Stepwise mutation of a nanobody against a bacterial BrnT family toxin

Target sequence: MKFVWDEHKNQINIKKHGVSFDEAKEVFDGSPLVYFDVDSSLNEDRYIAIGFSGARLLAVAFVNRDAGTTRIISARKALKSEEKRYGRGY

Starting nanobody sequence: QVQLVESGGGLVQPGGSLRLSCVASGFTLSDYDMNWFRQAPGKEREFVAGVLANWGLTYYADSVKGRFTVSRDDAKNTVYLQMNSLKPEDTGVYYCKRSEDNRGGSLWGQGTQVTVSS

In silico complex, binder last:
């Protein structure tokens, strides 16, 4: 499993959301809830993973490119609606 | 040449079941996210269900969750959509889509018609 990202986007994400992409990749070590991001899937298929990075629940936007590579686009704390969705398992 | 070919569509009564198949040629299906979309007459194409290349995790639109199951058979280079408890609102052309490669090209099948009617 490989993770890639734009380092400039990582710095913007840390400043804006308080979440690094290094922390965000931890979501994929657990059992995240994944869904297709209809609103963001314009030119490529984009997904949201909802899962824990240690003690906090994150929403991580990502795409997959060729087998074995996951590109992290953005990460933030989960919204209340996403917490409910995660608790339901769907 | 690379292509996706859907099959398994047809006319079915409400409450019935169908299994769609999408056979990939010219590439290894498991290297890509594979997604099912559908389009009803006069409506935009909408996401239905899919499976990620990595982890093999599956995901579903809310309207089909609990009723549809996506699966992948790597040996047959095929992705399936098992559709149970079909409703008239499930009627449409179902398309299989391979995610973009590093060159930016996604791949669509030609579609298979599913009609749910009495």
């Amino acid at each position: 499993m490989k993770f890639v990202w734009d380092e400039h986007k990582n710095q913007i994400n840390i400043k804006k959301h308080g979440v690094s992409f290094d922390e965000a990749k931890e979501v994929f070590d657990g059992s995240p809830l994944v869904y297709f991001d209809v609103d963001s899937s314009l030119n490529e298929d984009r997904y949201i993973a909802i899962g824990f990075s240690g003690a906090r629940l994150l929403a991580v936007a990502f795409v997959n490119r060729d087998a074995g590579t996951t590109r992290i686009i953005s990460a933030r704390k989960a919204l209340k609606s996403e917490e409910k969705r995660y608790g339901r398992g769907y | 040449q690379v292509q996706l070919v859907e099959s398994g569509g047809g006319l079915v009564q409400p409450g019935g079941s169908l299994r769609l198949s999408c056979v990939a040629s010219g590439f290894t299906l498991s290297d890509y996210d594979m997604n099912w979309f559908r389009q009803a007459p006069g409506k935009e194409r909408e996401f239905v269900a899919g499976v990620l290349a990595n982890w093999g995790l599956t995901y579903y639109a809310d309207s089909v969750k609990g009723r549809f199951t996506v699966s992948r058979d790597d040996a047959k280079n095929t992705v399936y959509l098992q559709m149970n408890s079909l409703k008239p609102e499930d009627t449409g052309v179902y398309y299989c889509k391979r995610s973009e490669d590093n060159r930016g090209g996604s791949l669509w099948g030609q579609g298979t018609q599913v009609t749910v009617s009495s």

The site centers on target strands bearing Val34, Phe36, Tyr47, Phe62 and Asn64 to Asp66. Around them lie Met1, the helical Phe28 and Arg85, and loops that include Gly30 to Pro32 and the acidic Glu44 and Asp45. Numbering runs sequentially along each chain and follows no antibody scheme.

All structures and effects on binding described here come from computation, and none has been measured. Each step applies mutations to the incumbent, the best nanobody so far, and is judged against it.

Step 1, W55R+N102L+R103S, scores far below the starting design. In the incumbent, Trp55 of CDR2 rests against target Met1 and Phe28, Asn102 of CDR3 hydrogen bonds to target Asp66, and Arg103 has no consistent partner. The mutations remove an aromatic surface and a polar amide together, but the variant cannot be placed reliably on the target, so their separate effects are unknown.

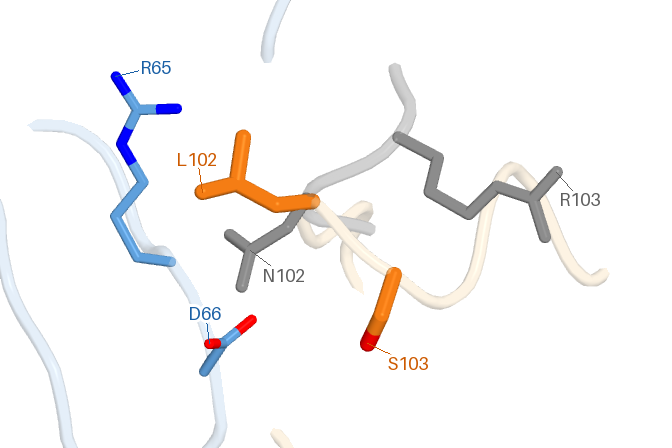
N102L and R103S near target Arg65 and Asp66, with old side chains in gray, new ones in orange and target residues in blue. These views use one predicted model apiece and draw its polar contacts as dashes; only those that persist from model to model count as bonds in the text.

Step 2, D33Y+N35S+Y59R, is predicted to be very harmful. In CDR1, Asp33 hydrogen bonds to target Tyr47 and Asn64, and Asn35 to target Asp45 and Tyr47. Tyr59 of CDR2 covers target Val34, Phe36 and Tyr47 and also hydrogen bonds to the last. No dependable complex emerges, plausibly because three partners of target Tyr47 change at once.

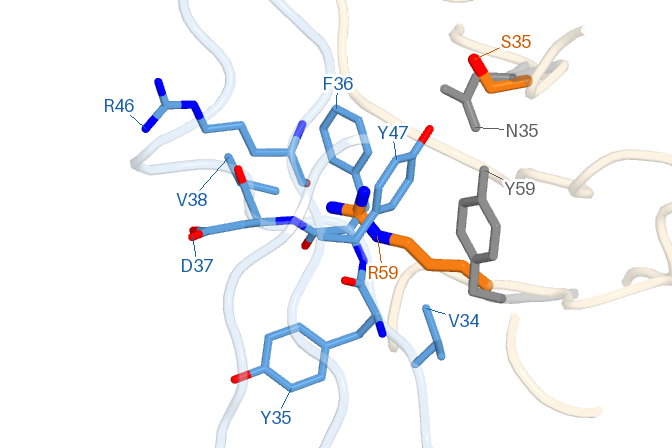
Y59R and N35S, overlaid on the earlier design's pose, near target Val34, Phe36 and Tyr47.

Step 3, W55R+R103S, underperforms badly in silico. The binding mode is again unresolved, even with Asn102 retained, so N102L is not needed for the loss seen in step 1. Giving up the contact of Trp55 with target Met1 and Phe28 may be costly in this background, although R103S could contribute.

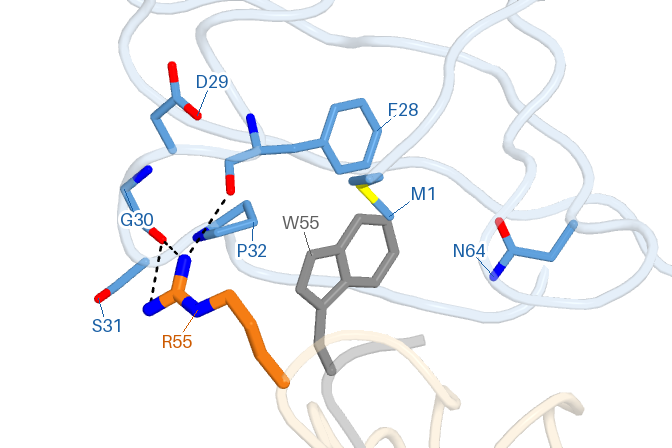
W55R near target Met1, Phe28 and Gly30.

Step 4, N54S+S99T, is predicted to bind much more weakly. Asn54 of CDR2 touches target Met1 and hydrogen bonds to target Thr70, while Ser99 of CDR3 only grazes target Asp45. Serine shortens one side chain and threonine adds a branch to the other. Both changes are modest, and with no trustworthy model of the complex the size of the loss is unexplained.

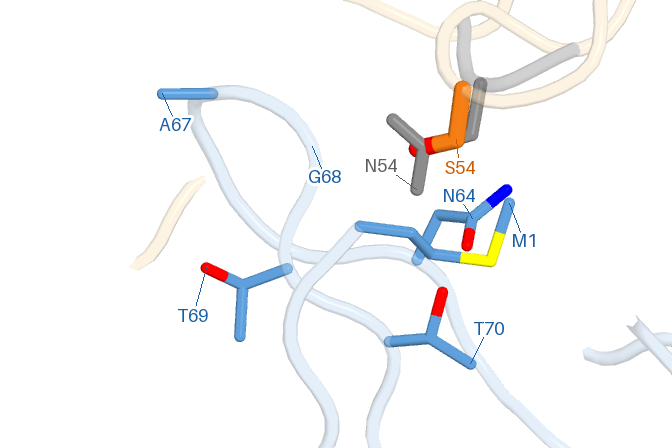
N54S near target Met1 and Thr70.

Step 5, N35F+E100P, scores well below the incumbent. Phenylalanine cannot reproduce the hydrogen bonds from Asn35 to target Asp45 and Tyr47. Glu100 of CDR3 lies against the like-charged target Glu44 but forms a salt bridge with target Arg65, which proline would forfeit while constraining the loop. Either change could explain why the variant finds no settled orientation.

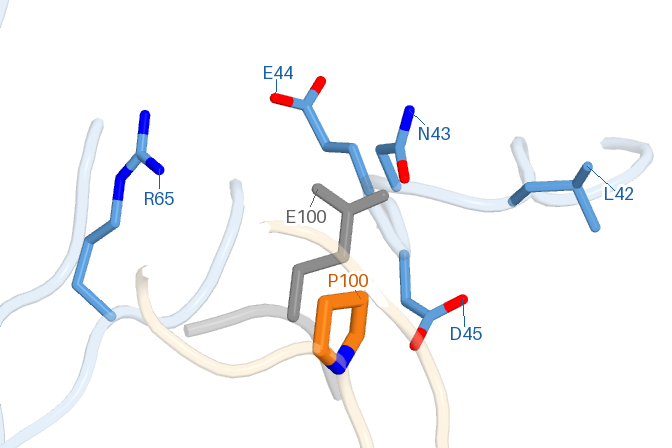
E100P near target Glu44, Asp45 and Arg65.

Step 6, A53G+N54M+W55R, outperforms the incumbent in silico and replaces it. Gly53 gives up the marginal contact of Ala53 with target Asn64. Met54 keeps the contact with target Met1 but loses the hydrogen bond to Thr70. Arg55 trades the tryptophan's nonpolar contacts for hydrogen bonds to the backbone of target Phe28 and Gly30, whose carbonyls suit a guanidinium group. Because W55R also appears in the losses of steps 1 and 3, its value seems to depend on context. The new neighbors may help it reach that backbone, though retaining Arg103 is another difference.

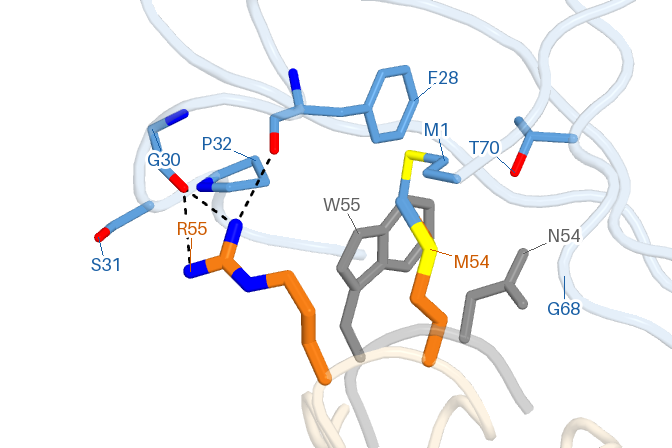
W55R and N54M near target Met1, Phe28, Gly30 and Thr70.

Step 7, D101T+N102L, is predicted to bind more tightly, and both CDR3 mutations are carried forward. Previously, Asp101 makes a backbone hydrogen bond with target Arg65, and Asn102 hydrogen bonds to target Asp66. Now Thr101 bonds to Asp66 and Leu102 lies along Arg65. Removing a negative charge near an aspartate and covering the aliphatic part of an arginine are both plausible benefits. Elsewhere, Leu57 gains contact with target Val34, and Ser99 hydrogen bonds to target Asp45.

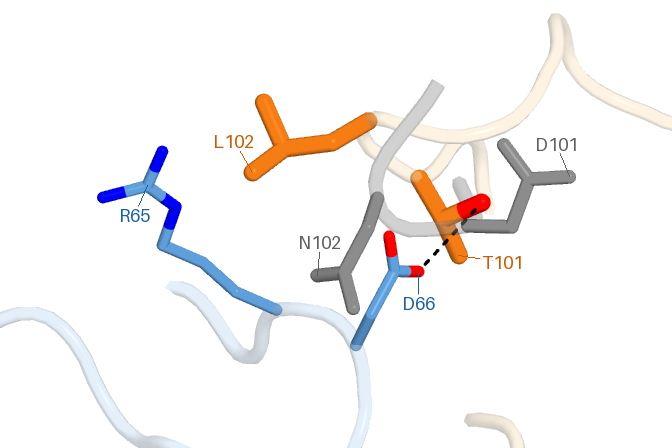
N102L and D101T near target Arg65 and Asp66.

Step 8, D33I+L52F, scores far below the new incumbent. Isoleucine cannot make the hydrogen bonds from Asp33 to target Tyr47 and Asn64. Leu52 of CDR2 sits among target Val34, Tyr47 and Phe62, where phenylalanine would preserve the hydrophobicity but might be too large. The modelled placement is too uncertain to distinguish these explanations.

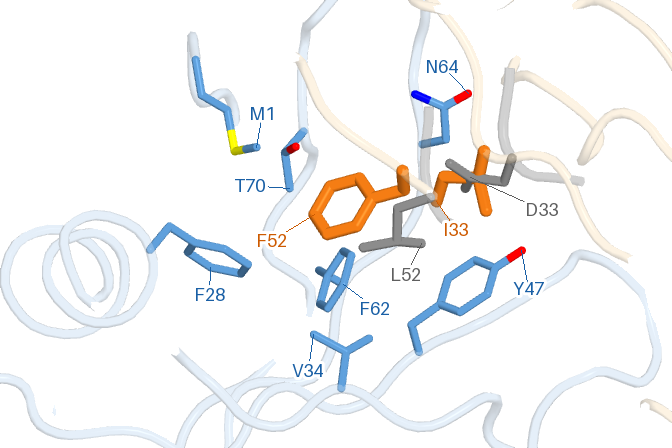
L52F and D33I near target Val34, Tyr47, Phe62 and Asn64.

Step 9, M54L+Y59R, is predicted to be strongly harmful and yields no credible complex. In this incumbent, Met54 touches target Gly68, and Tyr59 spans target Val34, Phe36 and Tyr47. Placing a charge on that largely nonpolar surface is the more drastic change and is shared with step 2, but the branched leucine cannot be cleared of blame.

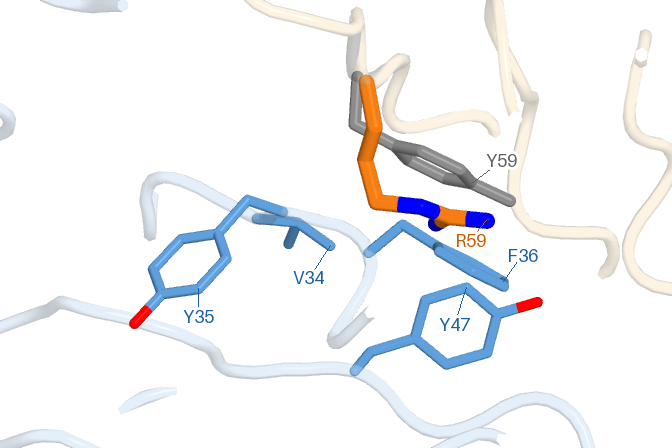
Y59R, overlaid on the earlier design's pose, near target Val34, Phe36 and Tyr47.

Step 10, Y32F+L57I+R103S, is predicted to be harmless but brings no gain, so the incumbent stays. Neither aromatic residue at CDR1 position 32 engages the target consistently. Ile57 in CDR2 meets target Pro32 and Val34 as Leu57 does, and Ser103, like Arg103, only brushes target Asp66. The essentially unchanged contacts match the unchanged outcome.

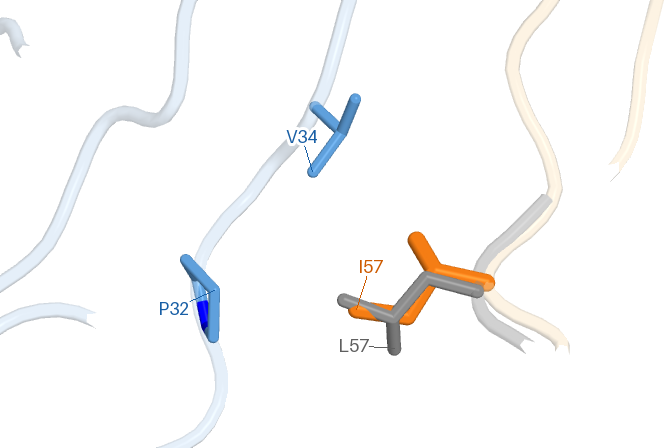
L57I near target Pro32 and Val34.

Step 11, M54V+T101H, scores level with the incumbent and is not adopted. Val54 keeps the methionine's contact with target Gly68 and also reaches Met1. His101 exchanges the threonine's hydrogen bond to target Asp66 for one to the backbone of target Asn64, and leans on Arg65 and Asp66. Both positions appear to allow some variety, although opposing effects could cancel.

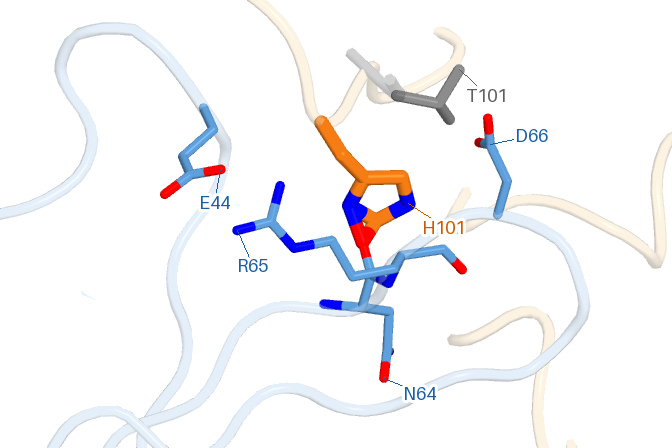
T101H near target Asn64, Arg65 and Asp66.

Step 12, R55G+R103Y, underperforms by a wide margin in silico. Gly55 loses the arginine's contact with target Met1 and its hydrogen bonds to the backbone of Phe28 and Gly30, and gains nothing in return. Tyr103 remains as peripheral to target Asp66 as Arg103 is. The contacts therefore point to position 55 as the likelier cause.

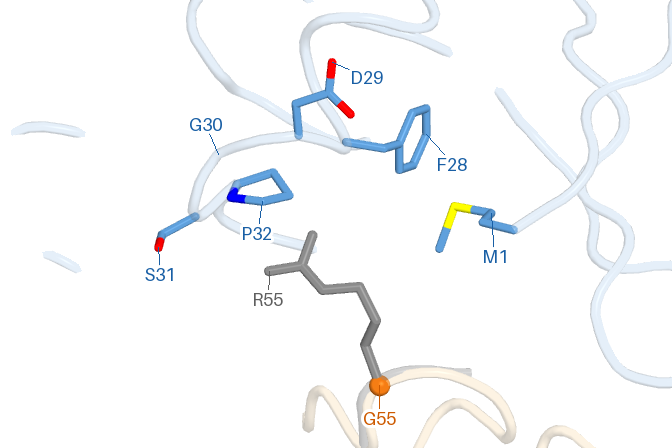
R55G near target Met1, Phe28 and Gly30.

Step 13, R103S+G104A, scores above the incumbent and takes its place. Where Arg103 only skims target Asp66, Ser103 hydrogen bonds to it, including through the backbone, and Thr101 gains contact with target Arg65. Position 104 makes no lasting contact as either glycine or alanine. Since Ser103 forms no such bonds in step 10, Ala104 may act indirectly, restricting CDR3 to a shape that presents the serine to the carboxylate.

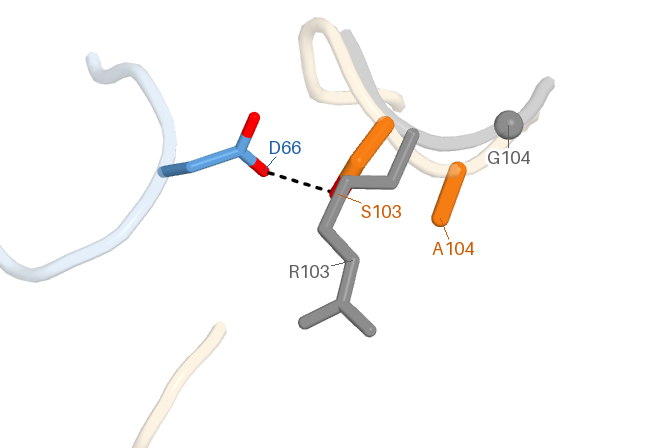
R103S and G104A near target Asp66.

Step 14, M54V+L57R+S103T, is predicted to bind far more weakly, and its position on the target is indeterminate. In the incumbent, Met54 contacts target Met1, Leu57 covers target Pro32 and Val34, and Ser103 bonds to target Asp66. Valine at 54 is tolerated in step 11, so suspicion falls mainly on the charge introduced over the nonpolar patch, or on the added branch at 103.

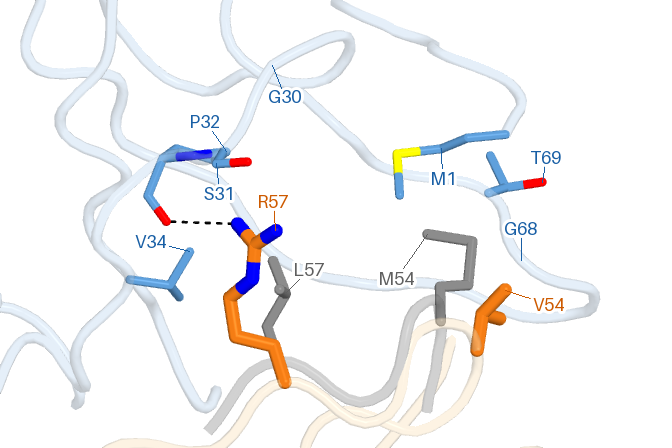
L57R and M54V near target Met1, Pro32 and Val34.

Step 15, R55L+Y59H+S103N, scores far below the incumbent. Leu55 touches target Met1 and Phe28, much as the original tryptophan does, but cannot make the arginine's bonds to the target backbone. The smaller His59 retains target Val34 and Tyr47 and loses Phe36. Asn103 still hydrogen bonds to target Asp66, though without the backbone bond, and Met54 loses target Met1. The penalty may be spread across these losses.

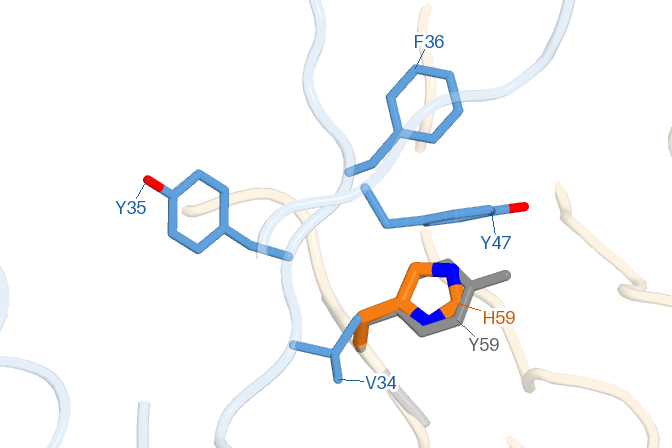
Y59H near target Val34, Phe36 and Tyr47.

Step 16, D33Q+L52F+R55V, is predicted to be very harmful, with no reliable arrangement of the two chains. Glutamine is polar but longer than Asp33 and uncharged, so it may miss the bonds to target Tyr47 and Asn64. Phe52 again risks crowding target Val34, Tyr47 and Phe62, and a valine side chain at 55 cannot donate hydrogen bonds to the backbone of target Phe28 and Gly30.

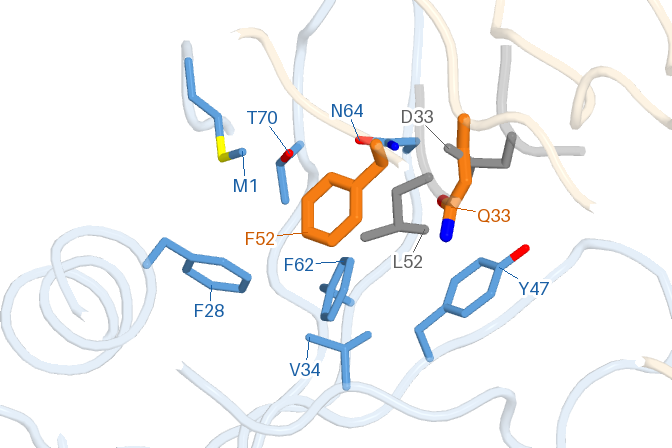
L52F and D33Q near target Val34, Tyr47, Phe62 and Asn64.

Step 17, L52K+E100R+L102N, underperforms severely in silico. Lysine brings a charge to the hydrophobic site that Leu52 fills, and asparagine offers target Arg65 less nonpolar surface than Leu102. Arginine at 100 might seem suited to target Glu44 and Asp45, yet Glu100 hydrogen bonds to their backbone in the incumbent despite the like charges. Without a well-defined complex, any benefit from reversing the charge cannot be seen.

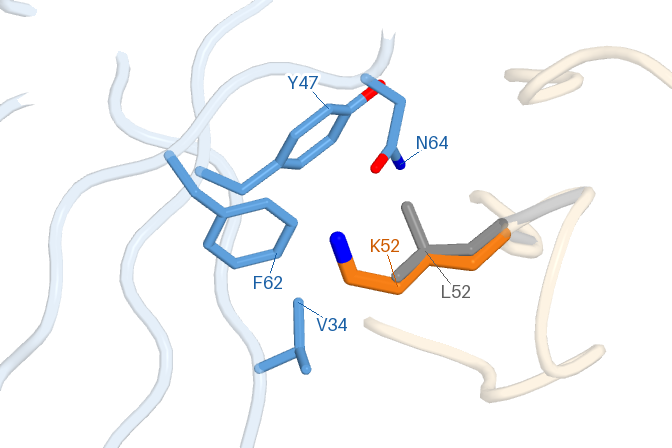
L52K, overlaid on the earlier design's pose, near target Val34, Tyr47 and Phe62.

Step 18, N35Y+M54Q+L102W, is predicted to bind much more weakly. As in step 5, an aromatic ring replaces Asn35, the compact partner of target Asp45 and Tyr47. Gln54 makes the contact with target Met1 more polar, and Trp102 adds bulk beside target Arg65. Crowding is a reasonable guess, but the variant has no convincing placement in which to check it.

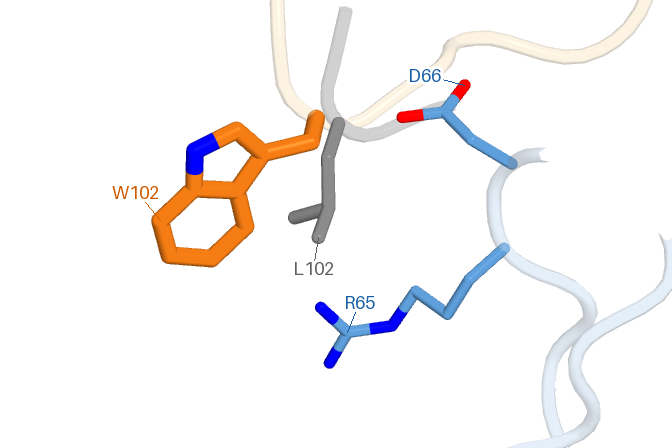
L102W, overlaid on the earlier design's pose, near target Arg65 and Asp66.

The best design is the one from step 13, carrying A53G+N54M+W55R+D101T+N102L+R103S+G104A. It scores far above the starting nanobody, and its interface is predicted with moderate confidence.

Final nanobody sequence: QVQLVESGGGLVQPGGSLRLSCVASGFTLSDYDMNWFRQAPGKEREFVAGVLGMRGLTYYADSVKGRFTVSRDDAKNTVYLQMNSLKPEDTGVYYCKRSETLSAGSLWGQGTQVTVSS

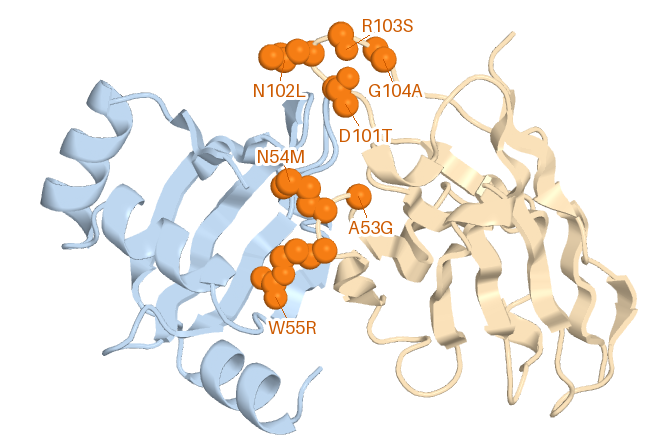
The final complex, with the target in pale blue, the nanobody in pale orange and the side chains that differ from the start as orange spheres.

The predictions favor a binder that covers the target's Pro32, Val34, Phe36, Tyr47 and Phe62 with well-fitted uncharged side chains: leucine at 52, leucine or isoleucine at 57 and tyrosine at 59, supported by framework Phe37 and Phe47 against target Phe36. Beside this patch they favor compact polar groups, with Asp33, Asn35 and Ser99 bonding to target Asp45, Tyr47 and Asn64. Nanobody Lys97 and Asp62 add salt bridges to target Asp45 and Arg85, respectively, although neither is varied here.

At the edges, the predictions favor Arg55 directed at the backbone of target Phe28 and Gly30, in the company of Gly53 and a nonpolar residue at 54. In CDR3 they favor Glu100 against the backbone of target Glu44 and Asp45, Leu102 along target Arg65, and small hydroxyl side chains at 101 and 103 for target Asp66, followed by Ala104. They disfavor positive charge at 52, 57 or 59, aromatic bulk at 35 or 52, replacement of Asp33, and loss of Arg55 once its bonds are established. Because every step combines mutations, these preferences are inferences, best applied together with the neighboring residues that accompany them.